User: How does this starting nanobody sit on its target, a peptidase A2 domain-containing protein from a Poribacteria bacterium?

Target: MLTFRYSRGEYPPAPYITLEITPSGRRRKPIRRRAKLDTGASLTVIPDTLPGRWRIDSVGTATLRAYNGQKSRRPVYVVDVIIGSKRFQDVSVTVAPRRNILLGRDILNQLRITLDGPLQIIDIHDV

Starting binder: QVQLQESGGGSVQPGGSLTLSCAASGYTFSALGMGWFRQAPGKENEGVAAINRSGGSTTYADSVKGRFTISRDNAKDTVYLRMNSLKPEDTAIYYCASGAANGRLGGAWFYWGQGTQVTVSS

A model of the two together, with the target as the first chain:
């Protein structure tokens, strides 16, 4: 089990964890990133600077819907995500102009998670 | 432009067999996973089977394990669903989808076909 604290870098404070990420199929040291837990997202989103840093190509596109219903087409990449001892291989992700990862239901639905709002902590079980 | 086109649907008696095919175009087929989903009248969409981008890993819904087989041919940009021992409860519109490179039914699926009807009745 890993325990994390909500981030106070936004208001109201939001549940963030730290995870590692690396491009799939490459023998590359994973990098650490903060990730916001977002049950409203079906698809995990990574910072748009990472594909260039890794020199990887898009494998396709996905249409994303913003909160206001607007659609955009975004490139898709394939990455591995590591949370504690658990490795999620070949995760299909898209990109956005942001610093932190959005962790979507594609990963969240594979985890048992406790969000404790009053204590502002996150427990991720079985990792 | 991405297109997924299902074929092979039809009507069969209980215990019969069908093989569905899905031809893909407009993207790098071998880079993404493929899946089959179904929707019966008045029911929610259900994941049936999925296969990872290489074809080395498959996942099945409990309701179809042992009866259905997903496979893919990356040289022909085609995914298949062989359905044996069909039951009336398998009656649904079957949709081909692409997305989750790891072949998880609970992953993200970006491309969808129009569907093909499978009807199993006495």
């Amino acid at each position: 089990m890993l325990t994390f604290r909500y981030s106070r870098g936004e208001y109201p404070p939001a549940p963030y964890i730290t995870l590692e990420i690396t491009p799939s199929g490459r023998r590359r040291k994973p990098i650490r990133r903060r990730a916001k837990l977002d049950t409203g997202a079906s698809l995990t989103v990574i910072p748009d600077t990472l594909p260039g840093r890794w020199r990887i190509d898009s494998v396709g596109t996905a249409t994303l819907r913003a909160y206001n219903g607007q659609k955009s087409r975004r490139p898709v990449y394939v990455v591995d995500v590591i949370i504690g001892s658990k490795r999620f291989q070949d995760v299909s992700v898209t990109v956005a102009p942001r610093r932190n990862i959005l962790l979507g239901r594609d990963i969240l639905n594979q985890l048992r998670i406790t969000l404790d709002g009053p204590l502002q902590i996150i427990d991720i079980h079985d990792v | 432009q991405v297109q997924l086109q299902e074929s092979g649907g039809g009507s069969v008696q209980p215990g019969g067999s069908l093989t569905l095919s899905c031809a893909a175009s407009g993207y790098t087929f071998s880079a993404l996973g493929m899946g089959w989903f179904r929707q019966a009248p008045g029911k929610e969409n259900e994941g049936v089977a999925a296969i990872n981008r290489s074809g080395g890993s498959t996942t099945y819904a409990d309701s179809v394990k042992g009866r259905f087989t997903i496979s893919r041919d990356n040289a022909k940009d085609t995914v298949y669903l062989r359905m044996n021992s069909l039951k009336p409860e398998d009656t649904a519109i079957y949709y081909c989808a692409s997305g989750a490179a790891n072949g998880r039914l609970g992953g993200a699926w970006f491309y969808w076909g129009q569907g093909t009807q499978v009807t199993v009745s006495s």

Expert: Mostly through CDR3, which stretches from target T61 and L43 across D90 and S92 to Q110. CDR1 rests on target V59, and R53 in CDR2 forms a salt bridge with target D90. Numbering is sequential along each chain, not by an antibody scheme. Both the structures and the binding effects are computed, so read them as predictions, not measurements.

User: Binder L32 touches target V59 and R53 meets V78 and D90. In CDR3, A101 contacts target V78, D90 and S92, and F110 lies against L43, A62, V76 and S92. Does binding survive L32R, R53F, A101S and F110L intact?

Expert: No, it is predicted to weaken sharply, with no reliable bound arrangement. Losing the salt bridge and the ring at 110 could both hurt, but the changes cannot be separated.

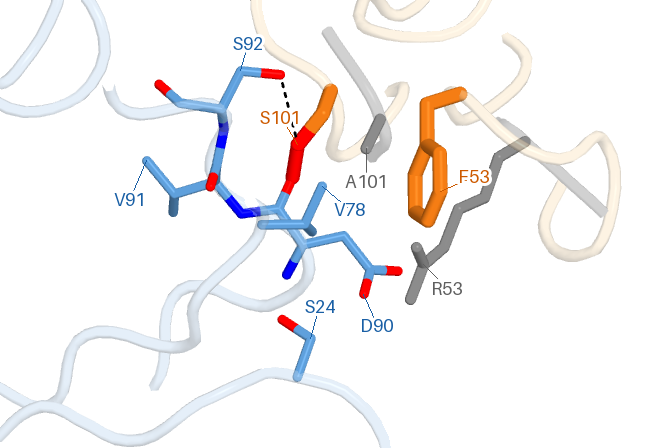
Binder A101S and R53F near target V78, D90 and S92, with old side chains gray, new ones orange and target residues blue. Here and below, any dashes link polar atoms that lie close in one sampled model; some don't hold up in repeat predictions, and the text doesn't count them.

User: In CDR3, G107 grazes target D106, and Y111 hydrogen-bonds to the target's T61 backbone. What would you anticipate from G107P with Y111F?

Expert: A decline in predicted binding. P107 rests on target S42 and D106, and F111 on T61 and A62. Phenylalanine lacks the hydrogen-bonding hydroxyl, and binder N102 loses a bond to target Q89, which together may outweigh the added packing.

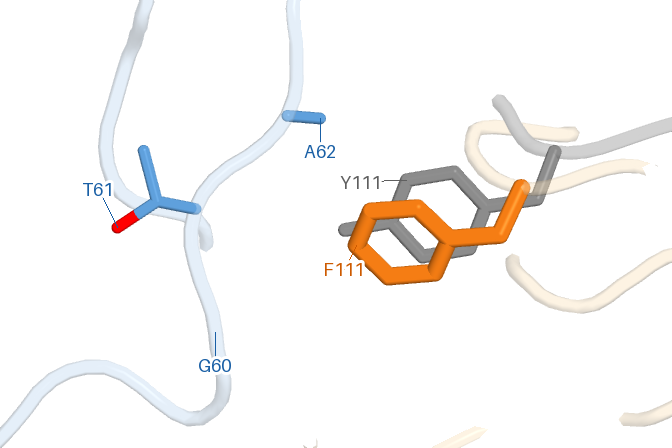
Binder Y111F beside target G60, T61 and A62.

User: A31 in CDR1 sits on target V59, and A101 on target V78 and D90. Identify the impact of A31P with A101S.

Expert: Predicted binding strength decreases greatly, and the binder's placement becomes uncertain. Proline may distort CDR1, or serine may be too polar beside target V78.

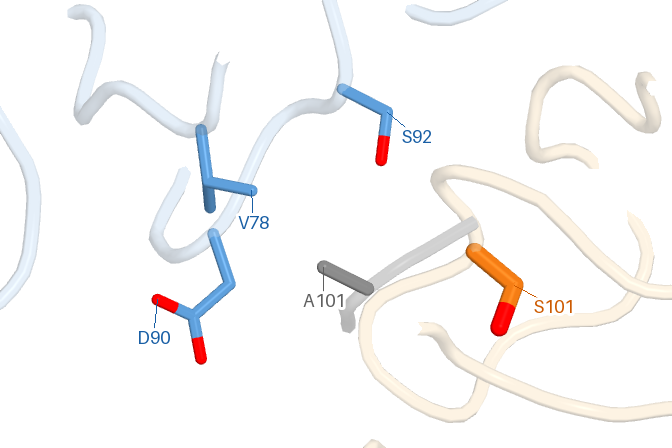
Binder A101S, overlaid on the parent's pose, near target V78, D90 and S92.

User: Y27 in CDR1 has no lasting contact, while A108 in CDR3 touches target L43. Say what Y27W with A108V does to the interaction.

Expert: It tightens the modeled interaction, and this variant replaces the starting design as the parent sequence. W27 covers target G60, T61, A62 and V76 and hydrogen-bonds to the T61 backbone, while V108 stays on target L43. The larger side chains probably bury more surface, offsetting lost hydrogen bonds to target S92 and Q89.

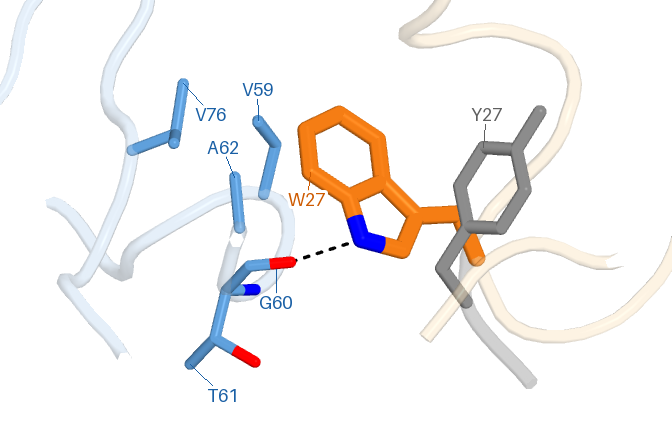
Binder Y27W near target G60, T61, A62 and V76.

User: Binder T28 brushes target V59, A101 meets V78, D90 and S92, N102 pairs backbones with D90, and R104 leans on Q110. Determine whether binding rises after T28Q, A101T, N102W and R104N.

Expert: No, it is predicted to fall steeply, and no convincing complex emerges. Extra bulk at binder 101 and 102 may crowd the backbone pairing.

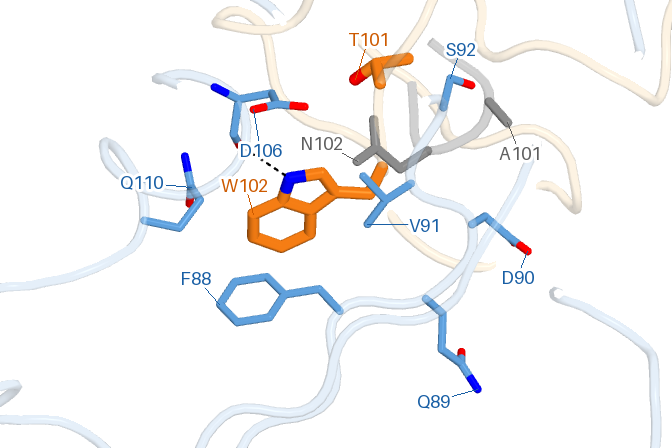
Binder N102W and A101T near target Q89, D90 and S92.

User: G56 in CDR2 has no stable contact. Binder A100 skims target S92, R104 touches Q110, and Y111 now bonds to the target's T63 backbone. Does binding survive G56D, A100P, R104Y and Y111F intact?

Expert: Yes, and it is predicted to improve, making this the parent sequence. Y104 lies against target D106 and Q110, F111 meets A62, and binder N102 gains bonds to the target's Q89 and D90 backbones. D56 and P100 add no contacts. Tyrosine's broad ring and a proline-stiffened loop may help, though neither is tested alone.

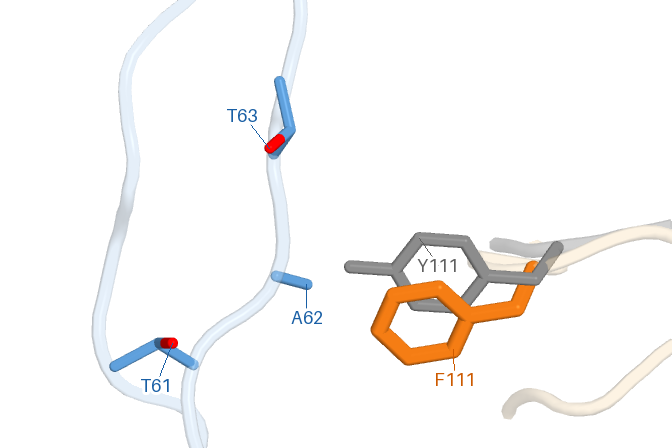
Binder Y111F beside target T61, A62 and T63.

User: Binder W27 spans target V59 to T61 and V76, P100 skims S92, and Y104 covers D106 and Q110. S54 in CDR2 has no steady partner. What would you expect from W27Y, S54N, P100A and Y104R?

Expert: A large decline in predicted binding. Y27 only grazes target V59 and G60, R104 keeps just Q110, and N54 and A100 add nothing. Binder N102 also loses its recently gained bonds, so both CDR1 and CDR3 may contribute.

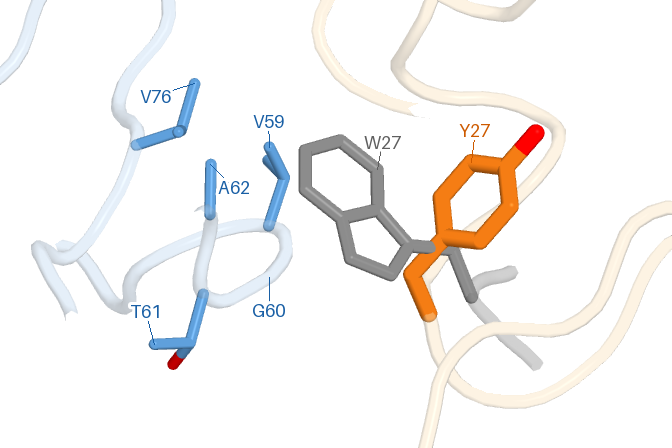
Binder W27Y near target V59, G60, T61 and V76.

User: Binder G99 and P100 both lightly touch target S92. Identify the impact of G99D with P100F.

Expert: Computed binding strength drops sharply, leaving no dependable pose. This stretch of CDR3 may need compact residues to hold its shape.

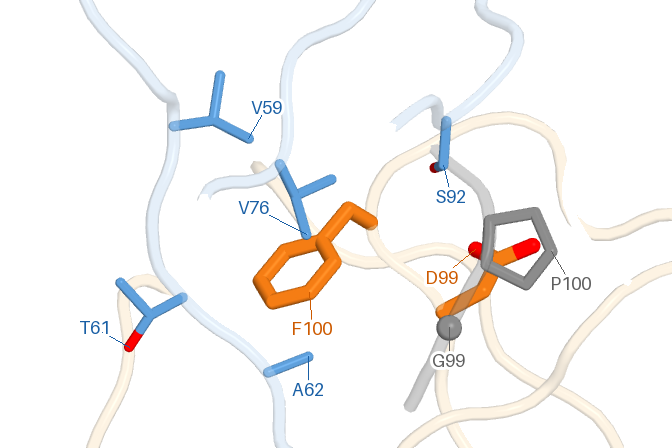
Binder P100F and G99D near target V59, V76 and S92.

User: Binder A101 nestles against target V78 and D90, and N102 bonds to the Q89 and D90 backbones. Say what A101G with N102S does to the interaction.

Expert: It loosens the predicted interaction greatly. The binder's backbone still bonds to target D90 and S92, but the packing here and asparagine's side-chain bonds disappear. Backbone pairing alone seems insufficient.

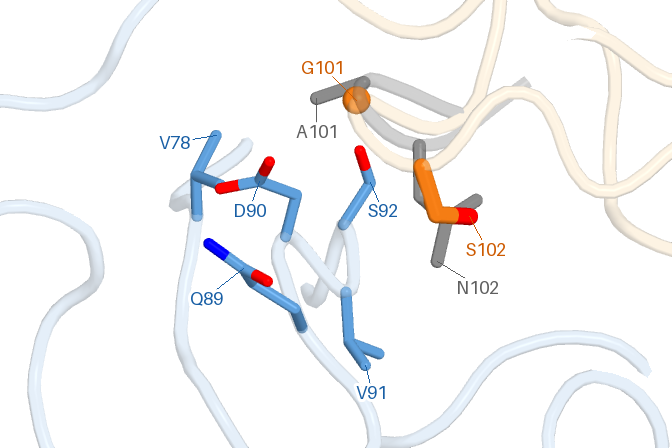
Binder N102S and A101G near target V78, Q89 and D90.

User: Binder R53 and N102 both hold target D90, by salt bridge and hydrogen bonds respectively. Determine whether binding rises after R53T with N102S.

Expert: No, predicted binding falls far, with no clear placement. Threonine removes the charge and serine shortens the reach, plausibly undoing the hold on target D90.

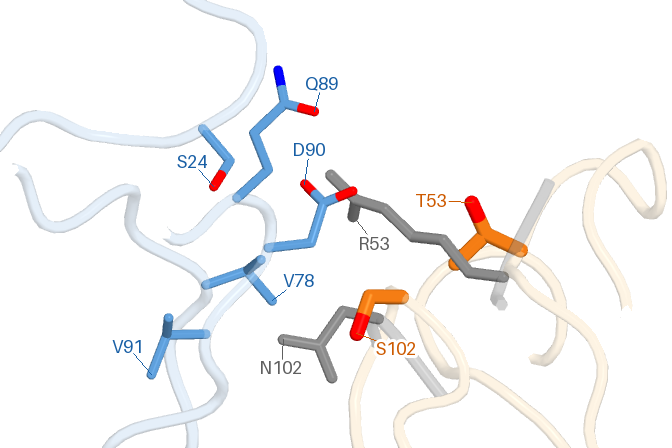
Binder N102S and R53T near target V78, Q89 and D90.

User: Besides those contacts, binder P100 skims target S92 and Y104 covers D106 and Q110. Does binding survive R53E, P100L, N102D and Y104I intact?

Expert: No, it is expected to weaken severely, and the complex is too uncertain to assign contacts. New negative charges near target D90 probably repel it.

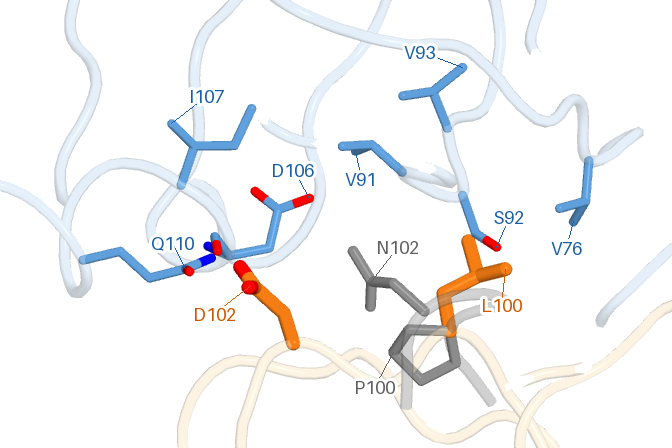
Binder N102D and P100L, overlaid on the parent's pose, near target V91, S92 and Q110.

User: Binder A31 touches target V59, and R53 pairs with D90. What would you anticipate from A31M with R53K?

Expert: A decline in modeled binding. M31 still touches target V59 and K53 keeps the salt bridge, so the contacts do not explain the loss.

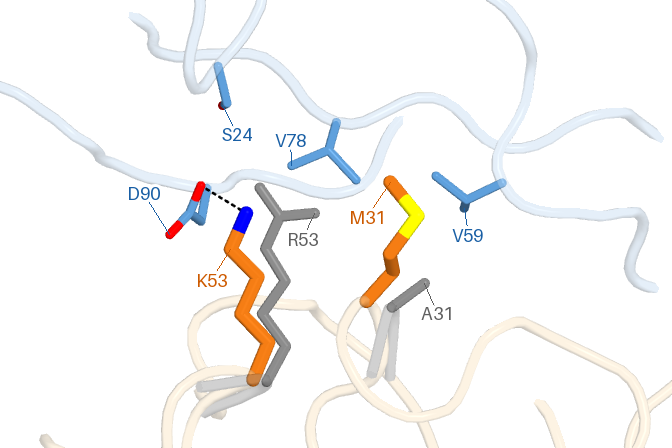
Binder R53K and A31M near target V59, V78 and D90.

User: With binder R53 on target D90 and Y104 on D106 and Q110, identify the impact of R53K with Y104L.

Expert: Predicted binding strength decreases greatly, without a trustworthy pose. The previous variant kept its pose with K53, so suspicion falls on losing the ring at 104.

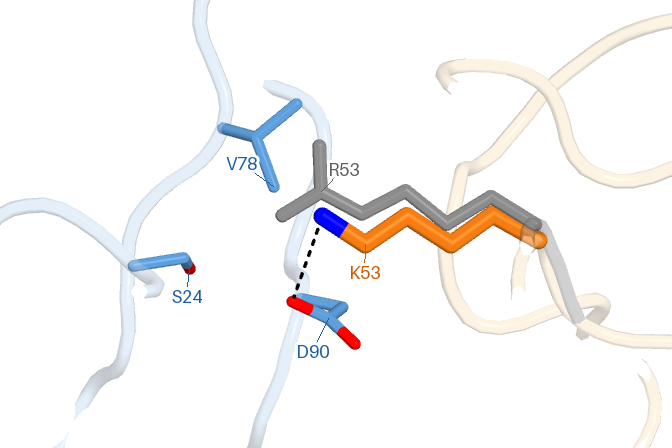
Binder R53K near target S24, V78 and D90.

User: Binder R53 holds target D90, Y104 and G107 border D106, and F110 fills the patch around target L43, A62, L64 and V76. Say what R53Y, Y104E, G107L and F110R do to the interaction.

Expert: They loosen it drastically in the prediction, and no credible arrangement remains. Likely liabilities include the lost salt bridge, glutamate beside target D106, and arginine in a hydrophobic patch.

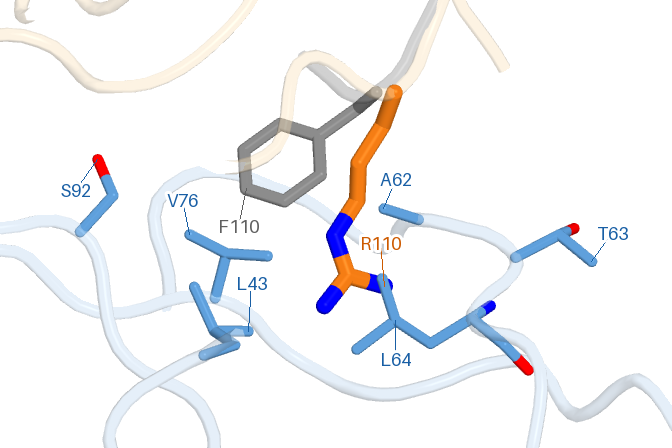
Binder F110R, overlaid on the parent's pose, near target L43, A62, L64 and V76.

User: Binder Y104 lies on target D106 and Q110, and V108 on S42 and L43. Determine whether binding rises after Y104L with V108F.

Expert: No, computed binding falls steeply, with no settled placement. Leucine may again be a poor substitute for tyrosine, though phenylalanine could also be too large at 108.

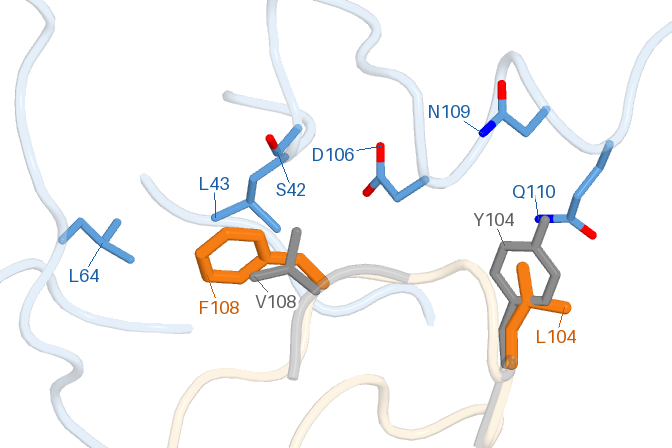
Binder V108F and Y104L near target S42, L43, D106 and Q110.

User: Binder W27 covers target V59 to T61 and V76, bonding to the T61 backbone, and F111 touches target A62. Does binding survive W27Y with F111Y intact?

Expert: Yes, predicted binding is about the same, and the parent sequence stays. Y27 makes no lasting contact, but Y111 rests on target T61 and bonds to its backbone, perhaps compensating.

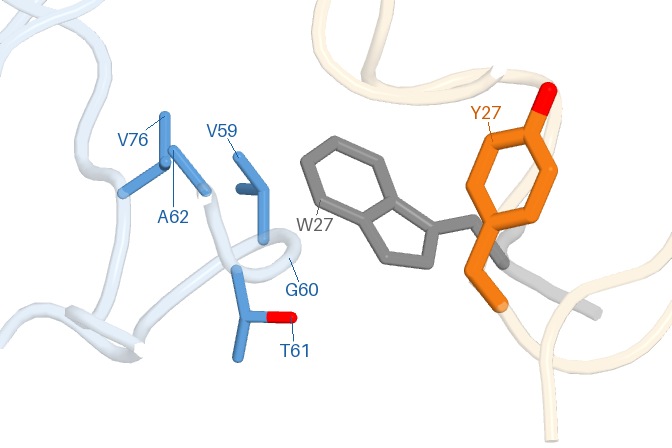
Binder W27Y near target V59, G60, T61 and V76.

User: Binder A31 sits on target V59, and F111 on A62. What would you anticipate from A31G with F111Y?

Expert: An improvement in predicted binding, so this becomes the parent sequence. Y111 bonds to the target's T61 backbone and covers T61 and A62. G31 only grazes target V59 and V78, but binder T28 now pairs backbones with V59 and L32 leans on it, while W27 loses its T61 bond and some packing. Glycine may let CDR1 settle differently as tyrosine takes over that bond.

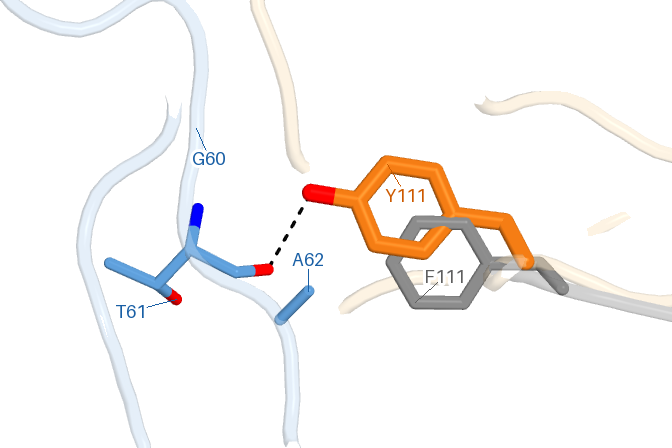
Binder F111Y beside target G60, T61 and A62.

User: Binder G99 now makes a backbone hydrogen bond to target S92, and G107 grazes D106. Identify the impact of G99R with G107R.

Expert: Expected binding strength decreases greatly, and no reliable complex forms in the model. Despite nearby acidic target residues, CDR3 may lack room for arginine or need glycine's flexibility.

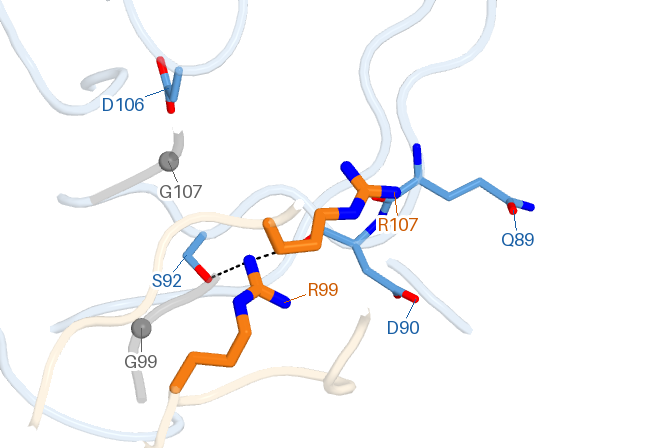
Binder G99R and G107R near target D90, S92 and D106.

User: Which design comes out best?

Expert: The current parent sequence, predicted to bind far better than the start, with a confidently modeled interface. It carries Y27W, A31G, G56D, A100P, R104Y and A108V.

Best design: QVQLQESGGGSVQPGGSLTLSCAASGWTFSGLGMGWFRQAPGKENEGVAAINRSGDSTTYADSVKGRFTISRDNAKDTVYLRMNSLKPEDTAIYYCASGPANGYLGGVWFYWGQGTQVTVSS

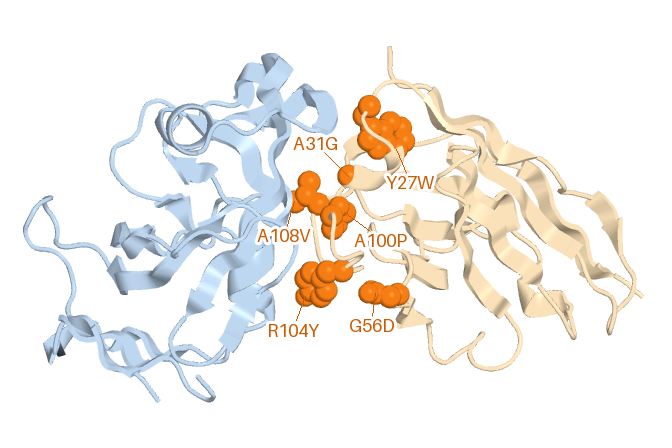
The whole final complex, with the target pale blue, the binder pale orange and side chains that differ from the start as orange spheres.

User: What does this target want from a binder?

Expert: The predictions favor a firm hold around target D90: binder R53 for the salt bridge, a small A101 against target V78, and N102 bonding to the target's Q89 and D90 backbones. Compact G99 and P100 lead into that stretch along target S92.

They also favor hydrophobic and aromatic cover nearby, with binder F110 on target A62, L64 and V76, V108 on S42 and L43, and Y104 on Q110. The target's T61 backbone takes a hydrogen bond from binder W27 or Y111, and with glycine at 31, binder T28 and L32 lie against target V59.

The predictions disfavor acidic residues facing target D90, bulk at binder 99 to 102, trimming A101 and N102 together, and replacing R53, Y104 or F110. Because every variant combines changes, each single-position preference remains an inference.